The binder covers a largely hydrophobic surface formed by the last helix of the target sequence and parts of the helices beside it. The target is an Arabidopsis protein annotated as a type II secretion system protein GspF domain-containing protein, and the sequence used may be a single domain of it.

Target sequence: MIYIPVPLMTDIVRRIGSEGFRNLGPFIAAGPFFKQIVFSREVLIDMDLDEFMFNTGLGREESIYRSFLLRCVTEGHEIARYIESLRRLTQDGPSVEALAMLGEVAYSSIYAIFAFAVTIVG

The starting design is a minibinder of 91 residues with four helices: MSLIKLLFLSAIKAAKFLIDYFTKRGKPKQIEINKNVLKYAEKMYNAKSLKEIFKLKKEFRKESMKLMEKYKDSKDPFILHFFAVMDNVLN

All structures and binding effects described here are computed predictions, with no experimental measurement behind them. Each candidate makes one change to the best design so far, initially the starting design, and is compared with it.

What happens with Phe82Val, in the binder's fourth helix, where the original ring rests against the target's Phe114? The candidate is disfavored by the calculation. Its position on the target is uncertain, so no contacts can be assigned to the valine. A plausible inference is that a short, branched side chain cannot fill the space an aromatic ring occupies beside Phe114.

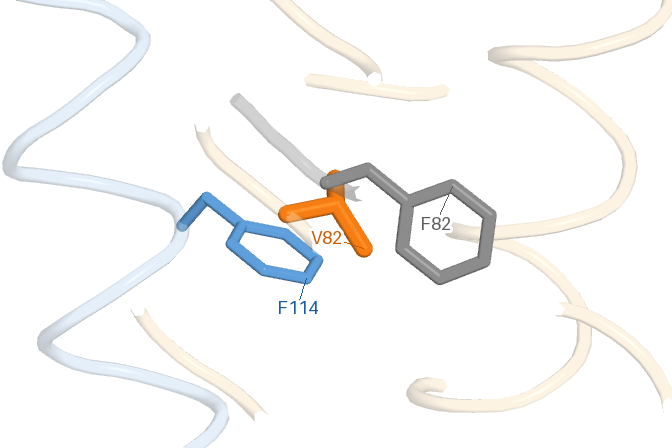
Phe82Val beside target Phe114, with the old side chain in gray, the new one in orange and the target in blue. Throughout, dashed lines are the polar contacts of just the one model drawn; the text follows the consensus of the predictions, so the two can differ.

Binder Pro77, also in the fourth helix, only grazes the target's Phe54 and Tyr111. How does Pro77Ile fare? The modelled interaction stays about the same, and the change is not kept. Isoleucine does settle against both aromatic residues, so closer contact here does not by itself bring a predicted gain.

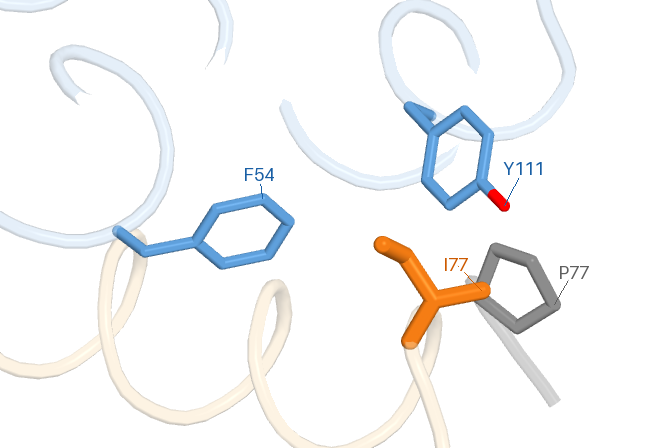
Pro77Ile with target Phe54 and Tyr111.

In the binder's first helix, Leu7 lies against the target's Ile120. What does Leu7Ile do? The calculation has no real preference, so leucine stays. Isoleucine keeps the Ile120 contact and also touches target Leu99, while elsewhere the backbone of binder Asn88 gains a hydrogen bond to target Gln91. The two side chains share their size and hydrophobicity, which may make them interchangeable here.

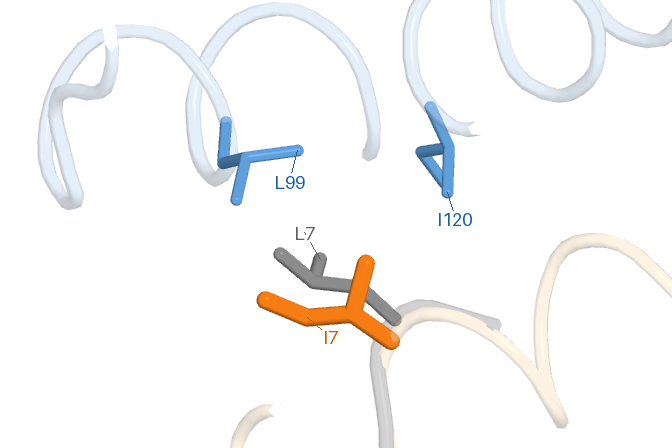
Leu7Ile with target Leu99 and Ile120, the old binder laid onto the new pose.

What follows from Ala41Leu, in the binder's second helix, where the alanine just brushes the target's Val121? The modelled interaction gets weaker, and no dependable arrangement of the complex emerges. Light contact need not mean spare room: leucine may crowd either the target or the binder's own neighboring helices.

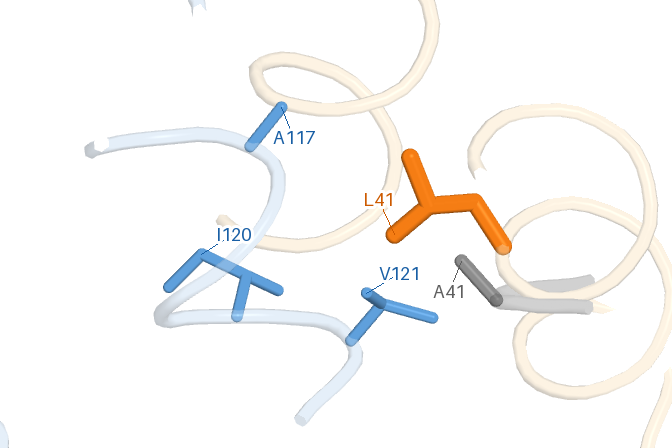
Ala41Leu near target Ala117, Ile120 and Val121.

Phe82Tyr adds a hydroxyl to the binder ring that meets the target's Phe114. How does this candidate compare? It comes out roughly level in the calculation and is set aside. Tyrosine still lies against Phe114, although binder Val85 loses its contact with that residue. Taken with Phe82Val, this suggests that the ring is the useful feature and the hydroxyl is merely tolerated.

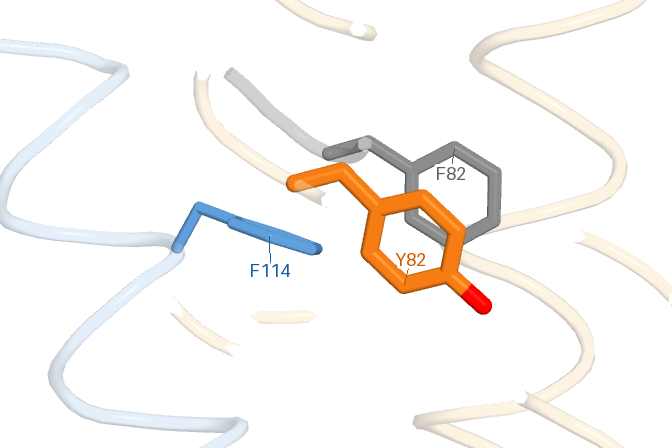
Phe82Tyr next to target Phe114.

Ser10, a small polar residue in the binder's first helix, touches the target's Phe116. What is the effect of Ser10Leu? There is little difference in the modelled interaction, and serine remains. Leucine meets the same ring and finds no other partner, which may be why its extra hydrophobic surface brings no advantage.

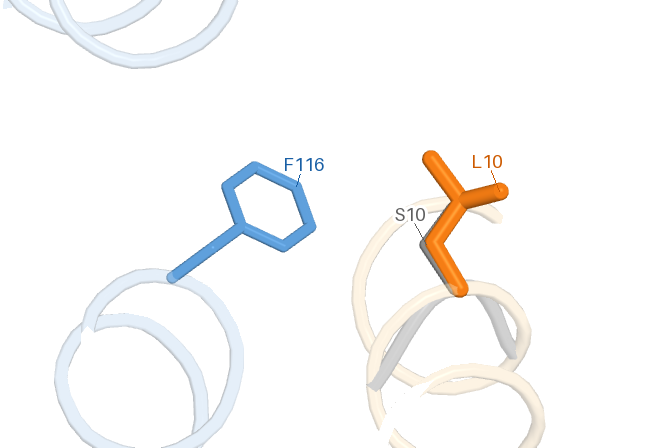
Ser10Leu with target Phe116, the old binder superimposed on the new pose.

Leu18, further along the binder's first helix, nestles among the target's Ile110, Ile113 and Phe114. How does Leu18Phe turn out? The calculation disfavors it and cannot place the binder reliably. Both side chains are hydrophobic, so shape is the likely difficulty: a broad, rigid ring may not fit where the smaller leucine does.

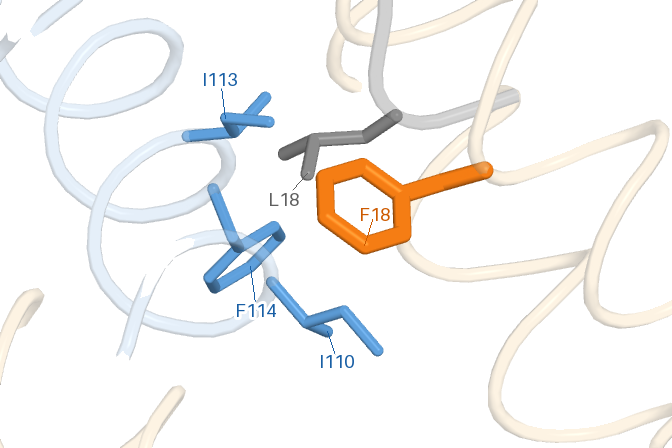
Leu18Phe among target Ile110, Ile113 and Phe114.

What does Ala11Ile do in the binder's first helix, where the alanine's methyl group sits against the target's Ala117 and Ile120? It makes the modelled interaction weaker. Isoleucine keeps both partners and reaches target Val121, but binder Phe8, Ser10 and Val37 lose their contacts with target Ile120, Phe116 and Ala117, respectively. The larger side chain seems to act as a wedge, lifting its neighbors off the target helix.

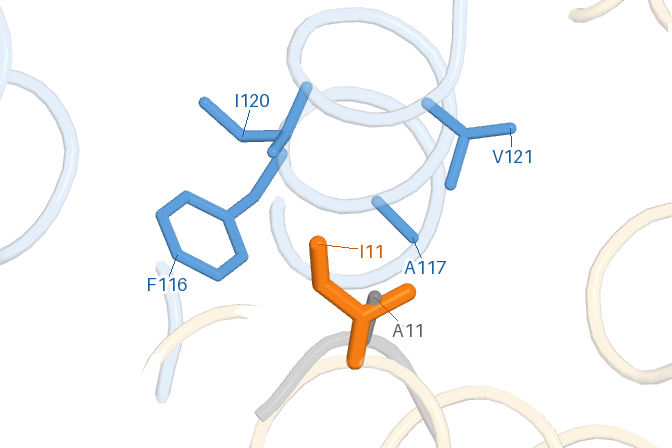
Ala11Ile with target Phe116, Ala117, Ile120 and Val121, the old binder laid onto the new pose.

Ala11Met puts a long, flexible side chain in place of the same binder alanine, against target Ala117 and Ile120. What is the result? This candidate is strongly disfavored by the calculation, and its contacts cannot be read with any confidence. Since both a branched and an unbranched replacement lose ground, the likely limit is simply space between closely approaching helices.

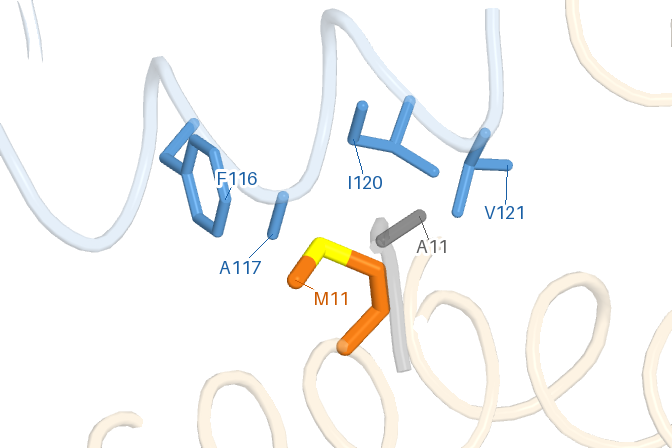
Ala11Met with target Phe116, Ala117, Ile120 and Val121.

How does Leu18Tyr fare, replacing the binder leucine that contacts the target's Ile110, Ile113 and Phe114? The modelled interaction gets weaker, with no trustworthy placement of the binder. As with phenylalanine, the ring is probably a poor fit, and tyrosine may carry the added cost of burying a hydroxyl among nonpolar groups.

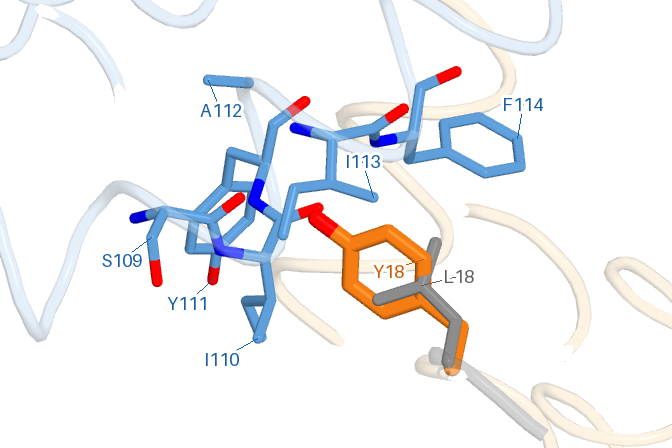
Leu18Tyr laid onto the earlier design's pose, with target residues Ser109 through Phe114.

Phe82Arg exchanges the binder ring lying on the target's Phe114 for a positively charged side chain. Where does that leave the candidate? It is disfavored by the calculation, and how it would sit on the target is unresolved. Arginine can stack on aromatic rings, but its charge is costly to bury. Of the residues tried here, only phenylalanine and tyrosine hold up, pointing to a preference for an uncharged ring.

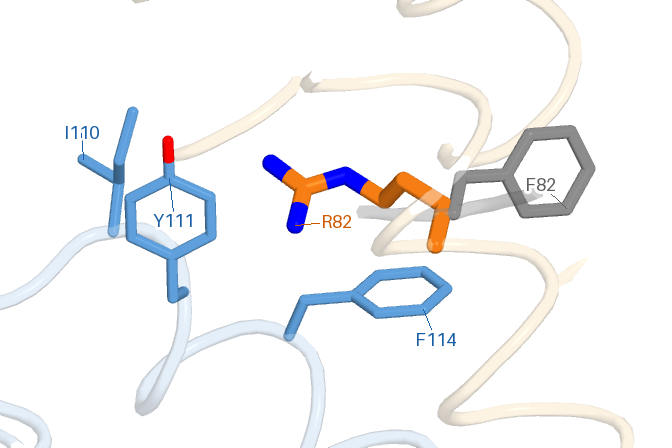
Phe82Arg near target Ile110, Tyr111 and Phe114.

In the binder's fourth helix, Phe78 leans on the target's Tyr111 and Phe114. What comes of Phe78Trp? The modelled interaction is essentially unchanged, and phenylalanine is retained. Tryptophan keeps both partners, touches target Ile110 and hydrogen bonds to its backbone, while binder Pro77 gains contact with target Phe54. However, binder Asn34 and Val37 part from target Phe114 and Ala117, respectively, and binder His81 loses its hydrogen bond to the Tyr111 backbone. The gains and losses appear to cancel.

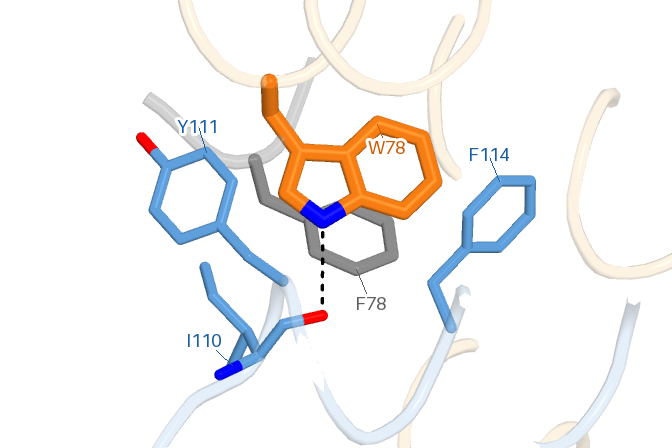
Phe78Trp with target Ile110, Tyr111 and Phe114.

What about Pro77Leu, at the binder proline that skims the target's Phe54 and Tyr111? It is neither favored nor disfavored by the calculation, and is not carried forward. Leucine makes contact with Phe54 alone. With isoleucine also neutral, extra hydrophobic contact at this position seems to count for little.

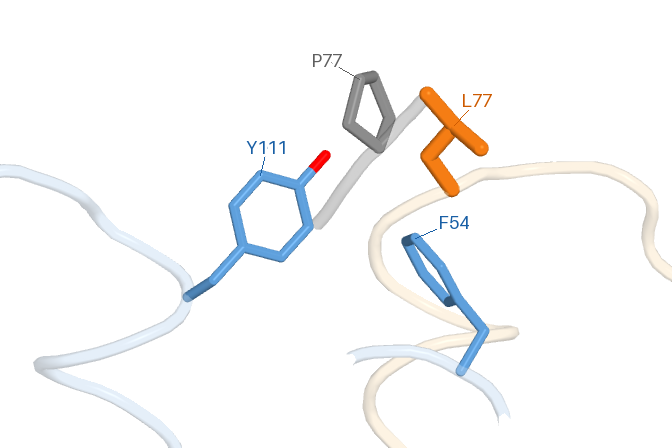
Pro77Leu beside target Phe54 and Tyr111.

Val89, near the end of the binder's fourth helix, touches Gly122, the last residue of the target sequence. How does Val89Ile compare? The modelled interaction holds about steady, so valine stays. Isoleucine reaches target Thr90 and Val118 as well as Gly122. There is apparently room for it, but the contacts do not explain why nothing is gained.

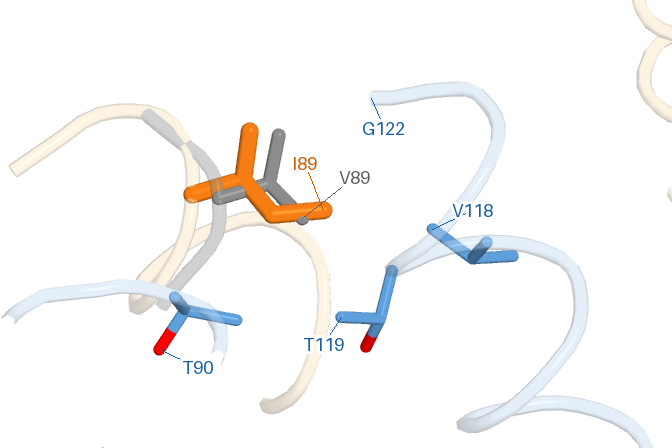
Val89Ile with target Thr90, Val118, Thr119 and Gly122, the old binder superimposed on the new pose.

What happens with Ile33Leu, in the binder's second helix, where the isoleucine meets the target's Phe114? The calculation finds the two designs comparable, and the change is left behind. Leucine has no consistent contact with the target. Elsewhere, binder Phe78 picks up target Ile110 and binder Val85 loses Phe114. Position 33 may therefore be a minor member of the group surrounding that ring.

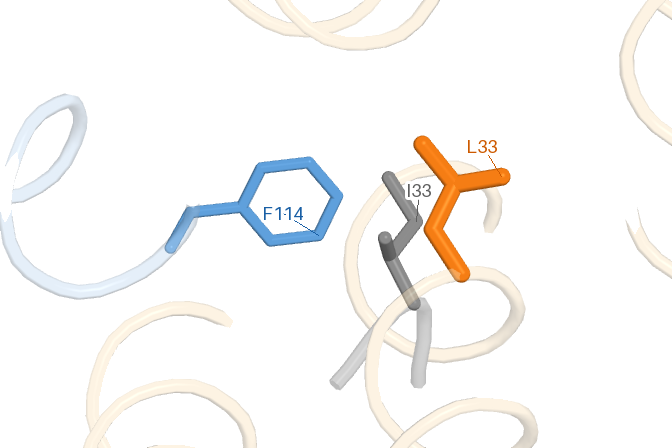
Ile33Leu near target Phe114.

Met44, also in the binder's second helix, rests on the target's Val121. What does Met44Gln do? The modelled interaction gets stronger, and this candidate becomes the best design so far. Glutamine still lies against Val121 and adds a hydrogen bond to its backbone. Carbonyl groups at the end of a helix lack their usual helical partners, so an amide with a reach similar to methionine's plausibly satisfies one while preserving the packing.

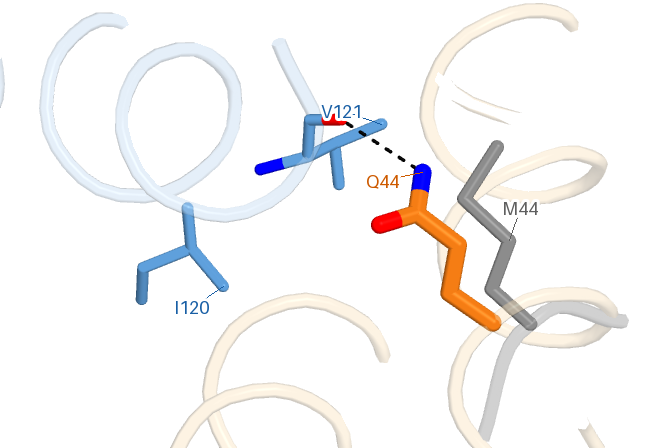
Met44Gln with target Ile120 and Val121.

Asn88, in the binder's fourth helix, hydrogen bonds to target Arg60 in the starting design and lies against target Thr56 in the design carrying Met44Gln. What is the effect of adding Asn88Trp? The candidate is strongly favored by the calculation, and the change is kept. Tryptophan contacts target Thr56, Gly59, Arg60, Leu86, Arg87, Thr90 and Gln91, and its backbone hydrogen bonds to Gln91. Binder Asp87 also comes against Thr56, while binder His81 loses its hydrogen bond to the backbone of target Tyr111. The broad indole ring probably fills a recess between target helices that asparagine is too small to occupy.

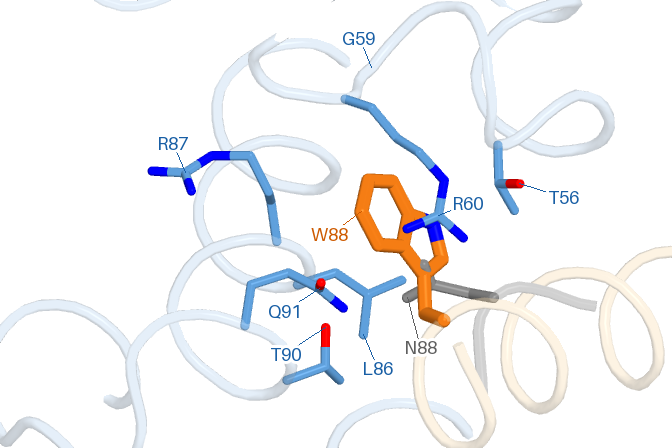
Asn88Trp among target Thr56, Gly59, Arg60, Leu86, Arg87, Thr90 and Gln91.

The best design overall carries Met44Gln and Asn88Trp. Its modelled interaction is much stronger than that of the starting design, and its interface is predicted with confidence.

Final sequence: MSLIKLLFLSAIKAAKFLIDYFTKRGKPKQIEINKNVLKYAEKQYNAKSLKEIFKLKKEFRKESMKLMEKYKDSKDPFILHFFAVMDWVLN

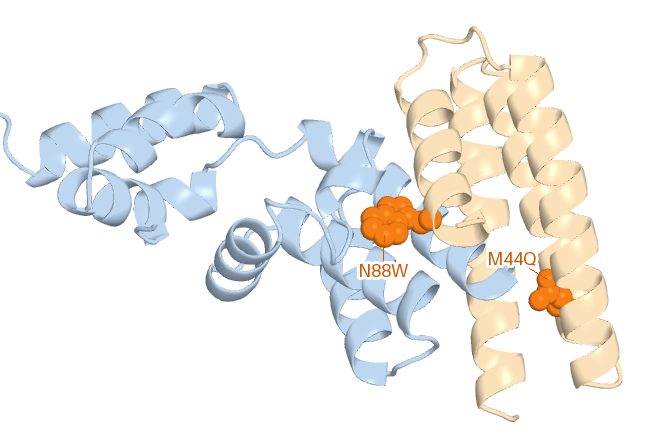
The whole final complex, with the target in pale blue, the binder in pale orange and the side chains from Met44Gln and Asn88Trp as orange spheres.

Against this target, the predictions favor a close hydrophobic fit along the helix running from target Ile110 to Val121. On the binder, that means a small residue such as alanine at position 11, an aliphatic leucine at 18, and an uncharged aromatic ring at 82 to meet target Phe114. At the end of that helix they favor hydrogen bond donors: binder Gln44 joins Lys57 and Arg61 in engaging the backbone of target Ile120, Val121 and Gly122, although the lysine and arginine are not tested by any change. The largest predicted gain comes from tryptophan at binder position 88, spanning the surface between target Thr56 and Thr90.

The changes tried at binder positions 7, 10, 33, 77, 78 and 89 make little computed difference, even when they add contacts. The predictions argue against extra bulk at binder Ala11 and Ala41, aromatic rings at Leu18, and a small or positively charged replacement for Phe82. They favor leaving those sites as they are and placing a large side chain where the target appears to have room for it.